# A nanobody interface on the UPF0102 protein E6J66_14505

## The starting design

The starting design was a nanobody (VHH) that lay across a helix and a neighboring loop and strand of its target, the bacterial UPF0102 protein E6J66_14505. Every structure and binding outcome described here was computed rather than measured.

Target sequence: MCSSPAVSTRMRFGALGEEAAADLLRSGGYRIVARNHRCPRGEIDLIAEKGELLVFVEVRTRATGAFGGPEETVNQRKQRRVIAAARDYLAQRRGPAKAARFDVIAVVDGPQGPALTHFENAFDAGP

Starting nanobody: QLQLQESGPGLVKPSETLSLTCTVSGGSVSTSGSYNGWIRQPPGKGLEWIGHILSSGTAFYEPSLENRVTISVDTSKNQFSLKLSSVTAADTAVYYCARRPMRKDSIHRGQGTLVTVSS

Predicted complex (target, then binder):
């Protein structure tokens, strides 16, 4: 009879990573204004604001990764879906215009729990 | 200066609950952007992560301990705590409370407290 292999430390997914990302954003002075915004063309994990800035945040969970340059960014297909969700959110939003920014927060499993890296301006919507 | 100090019984009987408290000074237990939590070092072994708790009250636990562990926060006393139920001799270890910024590799630990599980 074989015993089960030892369970390695890993991030339990989805909601836990998003909650940690929201907490990190709050520590940077951001206010979370929406979560899991969806439209037919896309979705976005977190939307936050700080002063005149509105930030659309994609949360990525990774078991391992290179120490992170922006090369670990969201692929183009996913970028288009985030941009579409952001445009949908902006079309419905009331209030003064704000500058838009697209960020990625990477959540990486580590030996003493998860570690987060916040990549500001990870991609843009284009013209 | 941020300081963390463990307190609680050093001896726990098998099958009972290990209960420790960490008192935070020089900072708030409610600060966003950091994990407050527990690690332990069994005799002759490396450090083992037990779990962390966010200022929101959301907790992350080592999967193998998940069914026996609870970490909680008492903001009025600026403390957080560990309860580990149904202990055995395998839970004998030096227990450290710890606080780690989410974006950094640095960690603030207490001095550690030995907890022995024995009849």

Numbering is sequential along each chain and follows no antibody scheme. Residues belong to the binder unless identified as the target's.

Along the helix, S32, S55 and the backbone of G33 formed hydrogen bonds to target D23. L54 rested against target E19, R103 met target L24, and the framework residue E66 made a salt bridge with target R12. On the loop and strand, W49 covered target Q112 and G113, Y35 touched target P114, and R100 hydrogen-bonded to the target backbone from Q112 to P114. F60 spanned the two regions, contacting target L16 and P114. So did M102, which nestled among target A20, D23, L24 and L116 and shared a backbone hydrogen bond with the last of these.

Each step applied one or more mutations to the best design so far and was judged against that design.

## CDR2 and CDR3 contacts

Step 1, T58V, scored about level with the starting design, which was retained. Threonine in this CDR2 position had only grazed target L16 and E19, whereas valine packed against target M11 and E19. Elsewhere, S32 lost its hydrogen bond to target D23, so the gain and loss may have offset each other.

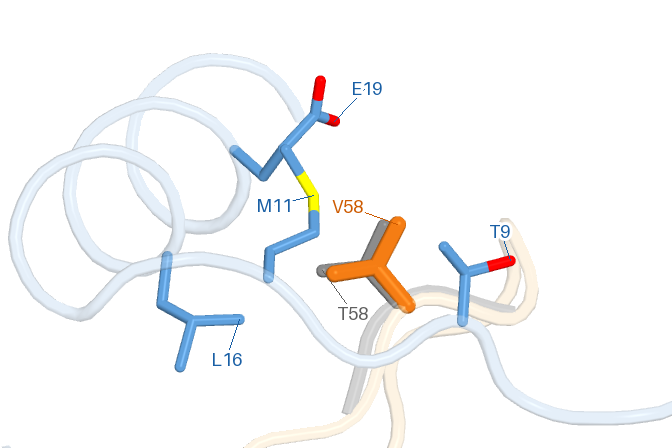
T58V near target M11, L16 and E19, with the old binder laid onto the new pose, the old side chain in gray, the new one in orange and target residues in blue. Dashes in these pictures mark polar contacts in a single prediction; the discussion ignores those that don't recur across predictions.

Step 2 combined R100L and R103W in CDR3 and was predicted to impair binding severely. The arginines had bonded to the target's loop and strand backbone and contacted target L24, respectively, but the variant could not be placed reliably and was dropped. A leucine side chain cannot donate hydrogen bonds, and tryptophan may have been too bulky. Either mutation could have been responsible.

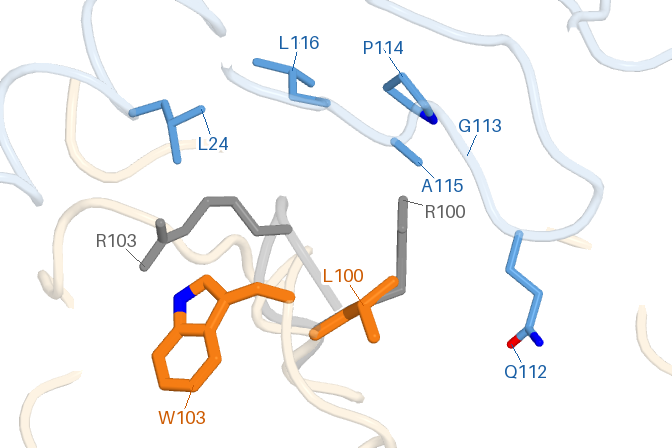
R100L and R103W, laid onto the earlier design's pose, with target L24 and Q112 through L116.

## Between the helix and the strand

In step 3, Y35F scored far above the starting design and became the best design so far. Tyrosine in this CDR1 position had packed only on target P114, while phenylalanine also reached target A20 and L116. These residues are nonpolar, so removing the hydroxyl probably let the ring settle among them without burying a polar group. Nearby, S32 gained contact with target R26 and gave up its hydrogen bond to target D23.

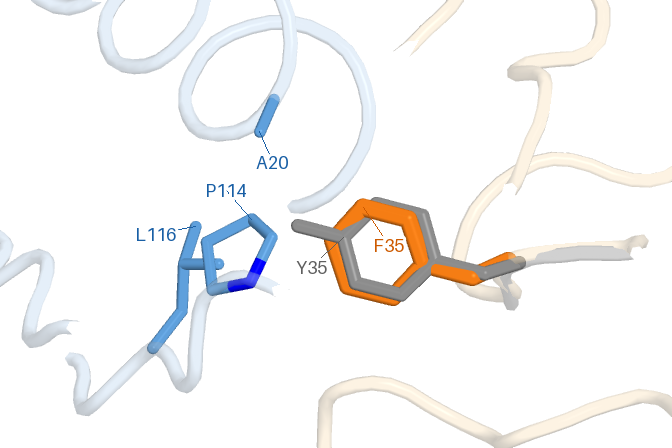
Y35F with target A20, P114 and L116.

## CDR1 and CDR2 along the helix

L54V, in step 4, was computed to be strongly unfavorable, and leucine stayed. In the best design so far, it lay against target E19, A20 and D23; with valine, no dependable binding arrangement emerged. Valine is also hydrophobic, but it is shorter and branches closer to the backbone, so it may have failed to reach the helix.

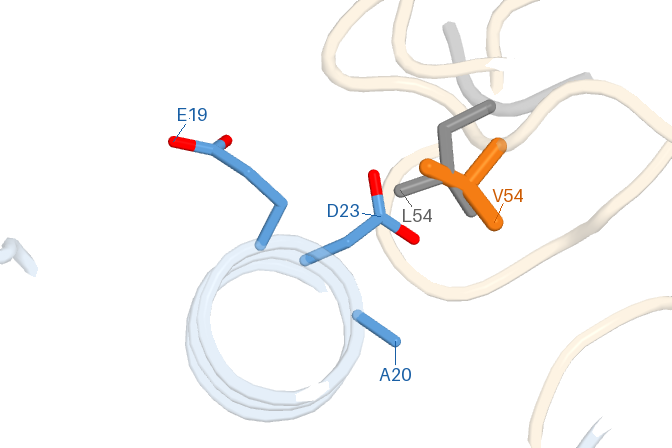
L54V, laid onto the earlier design's pose, with target E19, A20 and D23.

Step 5 introduced G57R, which was predicted to leave binding essentially unchanged and was not kept. Neither glycine nor arginine made a persistent contact with the target. This CDR2 position apparently lay too far from the surface for the added size and charge to matter.

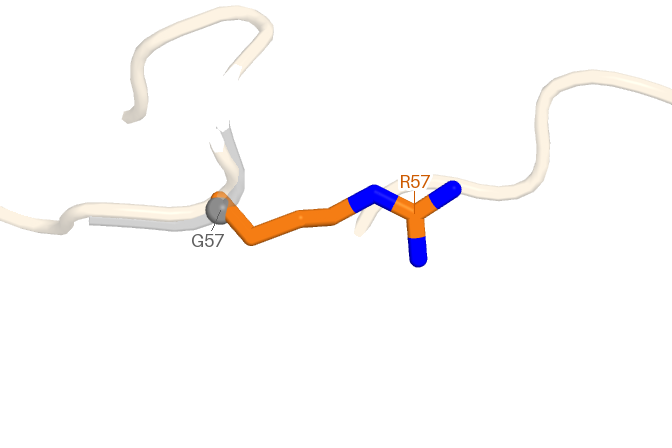
G57R, with no target residue close enough to be drawn.

The mutation in step 6, G33D, scored far below the best design so far and was discarded. The glycine backbone had hydrogen-bonded to target D23, whereas the variant's placement on the target was uncertain. A side chain here probably crowded a close approach to the helix, and aspartate may also have repelled the target's carboxylate.

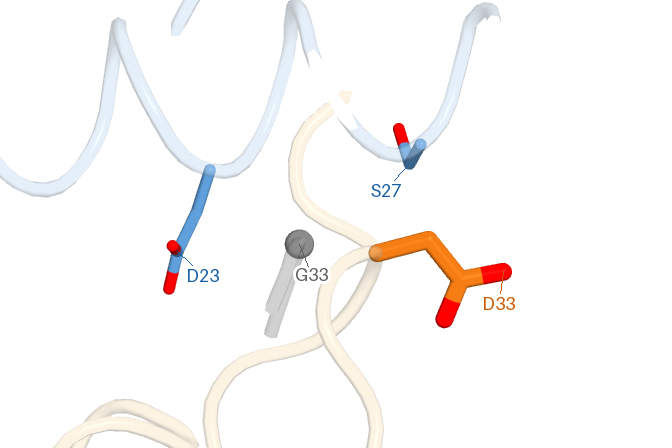
G33D with target D23 and S27.

Step 7, S55R, was predicted to impair binding and was set aside. Serine had hydrogen-bonded to target D23, but arginine scarcely reached that residue despite its complementary charge. Contacts between S32 and target R26 and between L54 and target D23 also disappeared, suggesting that the long side chain disturbed its neighbors.

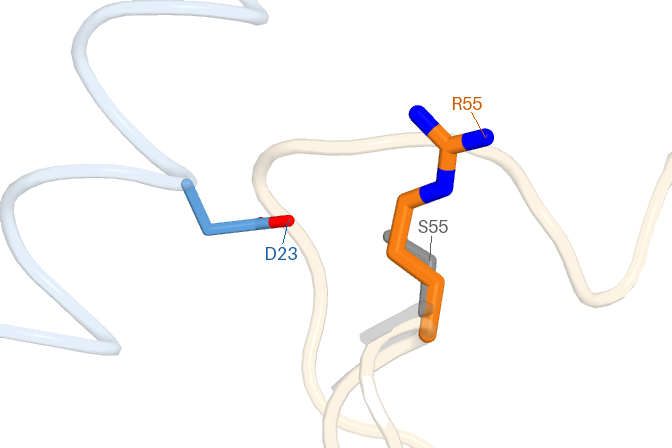
S55R with target D23.

At the same position, S55A was computed to be roughly neutral in step 8, so serine remained. Alanine only brushed target D23, but the binder shifted and S32 regained its hydrogen bond to that aspartate. The S55 hydroxyl therefore seemed dispensable when its replacement was small and another donor could take over.

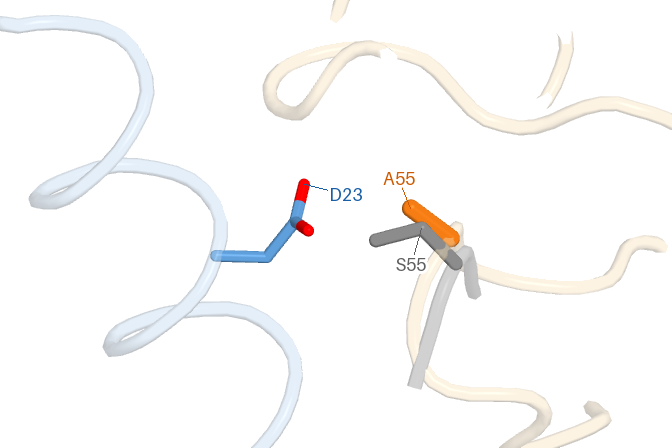
S55A with target D23.

## CDR1 and CDR3 around the nonpolar patch

In step 9, F35P was computed to be unfavorable, and phenylalanine was retained. Proline held none of the ring's contacts with target A20, P114 and L116. The binder shifted, and R103 gained a hydrogen bond to target S27, evidently too little compensation. Besides uncovering the patch, proline may have strained the local backbone.

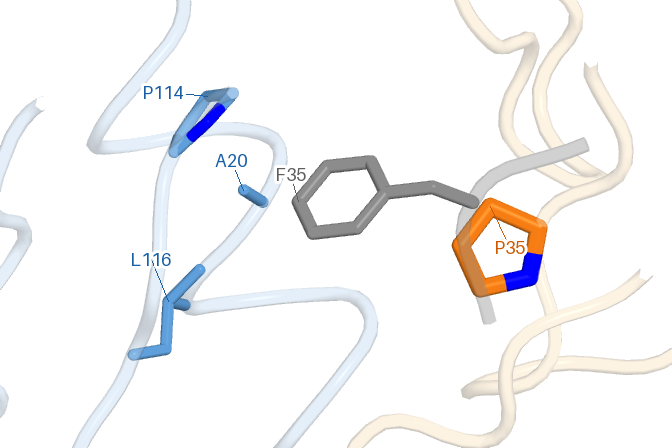
F35P with target A20, P114 and L116.

R103N scored about the same as the best design so far in step 10 and was not adopted. Asparagine rested on target L24 as arginine had, although S32 lost contact with target R26 and L54 with target D23. A long, positively charged side chain appeared unnecessary here.

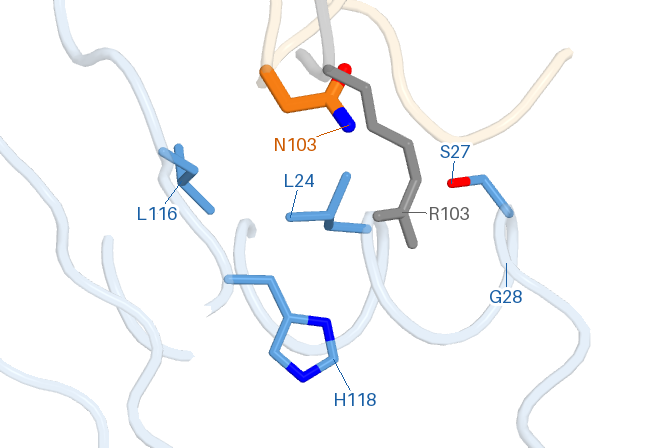
R103N with target L24, S27, L116 and H118.

Step 11 made the mutation G33F, which was predicted to impair binding greatly, so glycine stayed. Where glycine had offered its backbone to target D23, phenylalanine yielded no trustworthy model of the complex. Because an acidic and an aromatic replacement fared alike, lack of room or a need for glycine's backbone flexibility was a likelier explanation than charge alone.

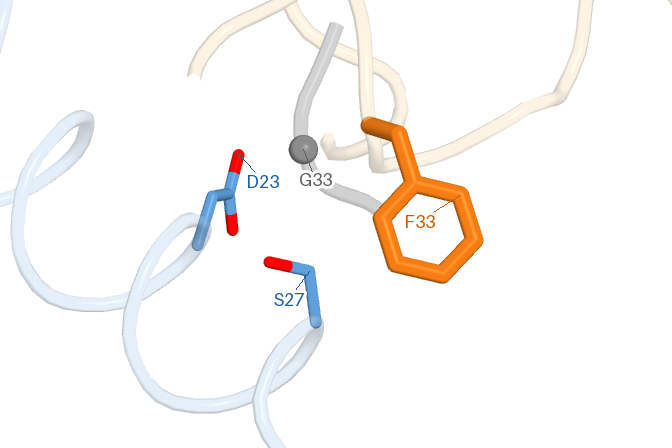
G33F with target D23 and S27.

Step 12, R103T, was predicted to improve binding and was carried forward alongside Y35F. Threonine touched target L24, just as arginine and asparagine had, so the contacts did not explain the gain. One possibility is that its compact shape and methyl group suited the target leucine better than either of those side chains.

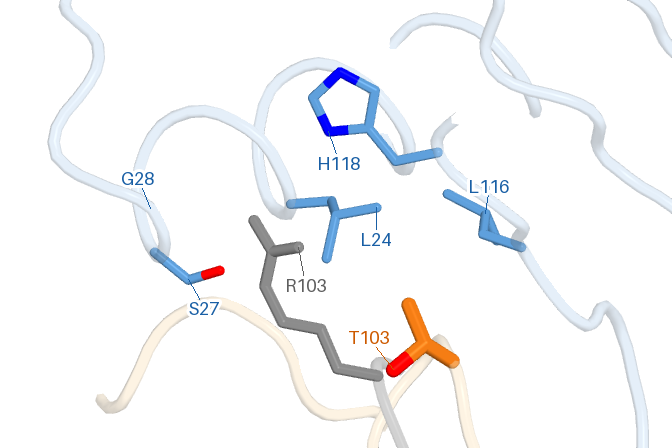
R103T with target L24, S27, L116 and H118.

Step 13 paired S32H with S34Y, and the variant scored above the best design so far, replacing it. H32 kept serine's contacts with target R26 and S27 and added both packing and a hydrogen bond at target D23. Position 34 only skimmed that aspartate, whether as serine or tyrosine. The new contacts belonged to histidine, whose ring can both pack and hydrogen-bond, but neither mutation was tested alone, so the credit went to the pair.

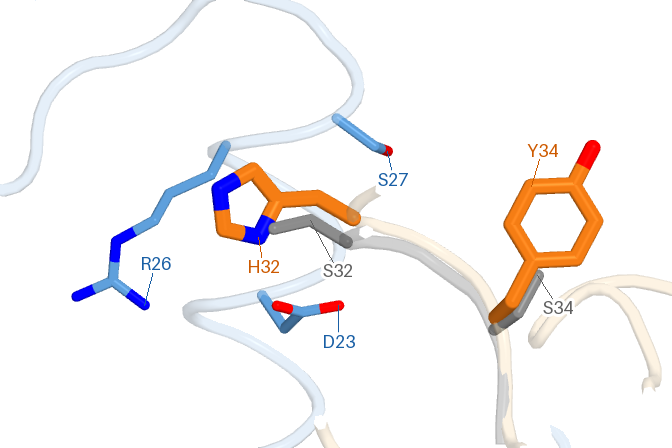
S32H and S34Y with target D23, R26 and S27.

## Around the target's loop and strand

F60L and R100Q, made together in step 14, were computed to be unfavorable and were not kept. L60 preserved the contacts with target L16 and P114 and added one with target F13. Q100, however, made only glancing contact with target Q112, where arginine had hydrogen-bonded to the backbone of target Q112 and P114. Glutamine's shorter reach was a plausible cause, although the two effects were not separated.

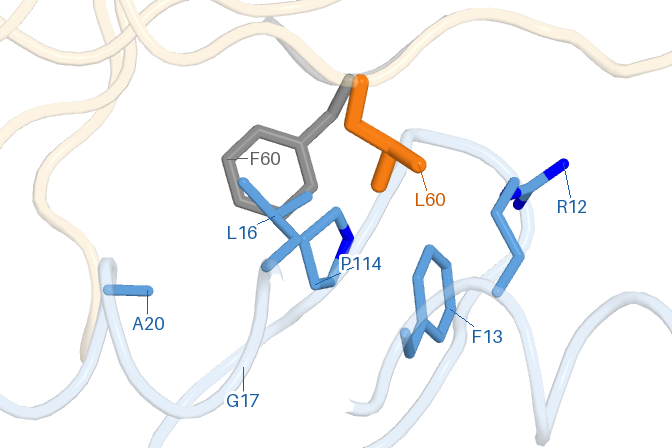
F60L with target F13, L16, A20 and P114.

In step 15, F60D was predicted to make little difference to binding, and phenylalanine remained. Aspartate stayed against target L16 but lost target P114. Meanwhile, H52 picked up that proline, L54 gained contact with target A20, and S55 re-formed a hydrogen bond to target D23. These adjustments may have made up for the missing ring.

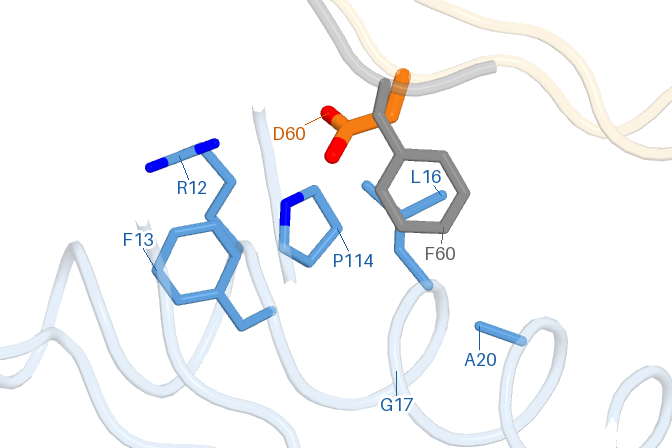
F60D with target R12, L16, A20 and P114.

I107H, the CDR3 mutation of step 16, scored on a par with the best design so far and was not taken up. Histidine leaned on target Q112 as isoleucine had, suggesting that this contact with a polar loop residue did not require an aliphatic side chain.

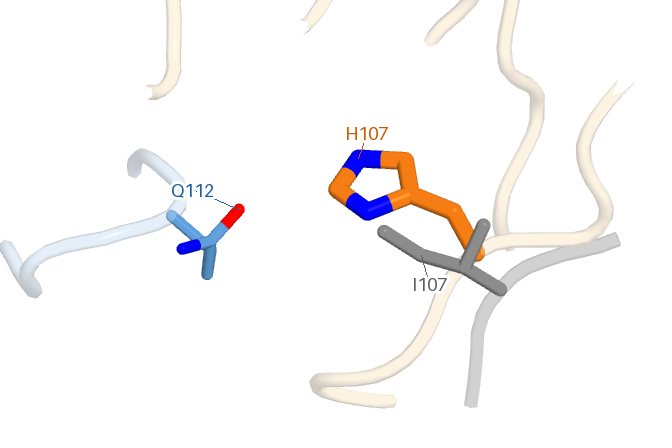
I107H with target Q112.

With F35V in step 17, the variant scored below the best design so far and was dropped. Valine still met target P114 but missed target A20 and L116, and M102 lost contact with target L24. W49 exchanged target G113 for target P111, H52 reached target G113, and S55 bonded to target D23, without making up the difference. Hydrophobicity alone seemed insufficient at position 35, where spanning the patch probably required the ring's size.

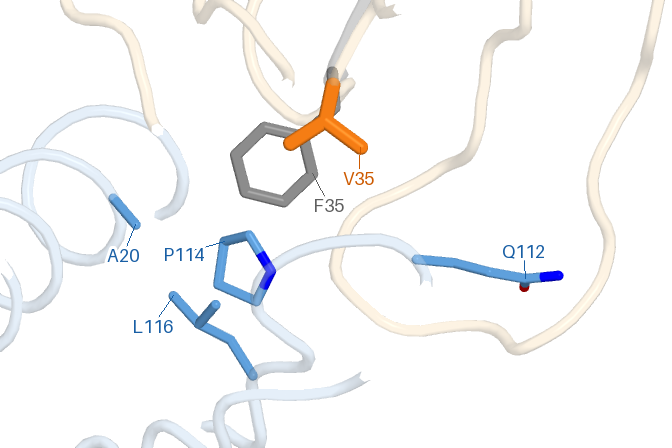
F35V with target A20, Q112, P114 and L116.

Step 18, I107S, was computed to be about neutral, and isoleucine was left in place. Serine kept only a trace of isoleucine's contact with target Q112. Together with the histidine variant, this suggested that packing at position 107 contributed little.

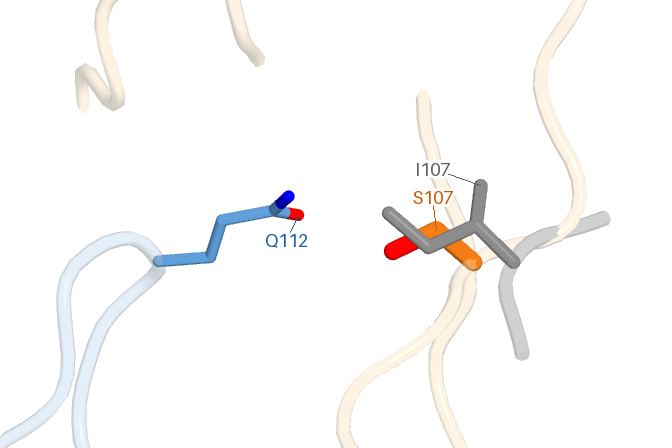
I107S with target Q112.

## What the target wants from a binder

The best design overall came from step 13 and carried S32H, S34Y, Y35F and R103T. It scored far above the starting design, and its interface was predicted with confidence.

Final nanobody: QLQLQESGPGLVKPSETLSLTCTVSGGSVSTHGYFNGWIRQPPGKGLEWIGHILSSGTAFYEPSLENRVTISVDTSKNQFSLKLSSVTAADTAVYYCARRPMTKDSIHRGQGTLVTVSS

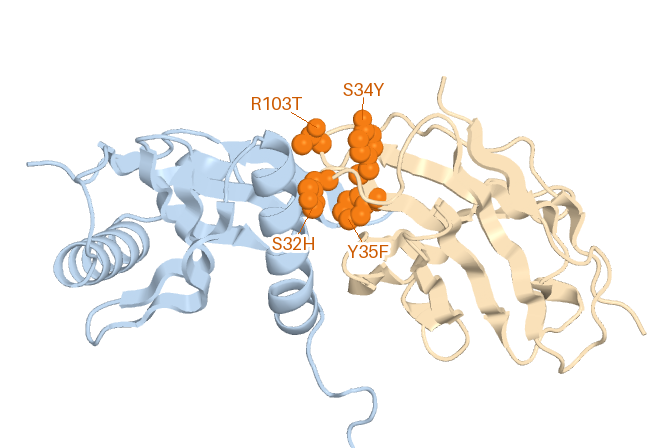
The whole final complex, with the target in pale blue, the binder in pale orange and the side chains that differ from the start as orange spheres.

The predictions favored a binder that covered the nonpolar patch formed by target A20, P114 and L116. Phenylalanine at position 35 did this better than tyrosine, valine or proline. Beside it, M102 bridged helix and strand, and threonine was the preferred residue at position 103, against target L24. Along the helix, the favored arrangement kept glycine at 33 for its backbone bond to target D23, leucine at 54, and the H32 and Y34 pair.

R100 hydrogen-bonded to the target's loop and strand backbone and seemed worth preserving, though it was only changed in combination. W49 on the loop and the salt bridge from E66 to target R12 persisted, but like M102 these residues were never mutated, so their importance was untested. Positions 57, 58, 60 and 107 tolerated the single mutations tried, without predicted gain.

The predictions argued against adding a side chain at 33, shortening L54, placing a bulky arginine at 55, or giving position 35 a smaller or more polar residue than phenylalanine.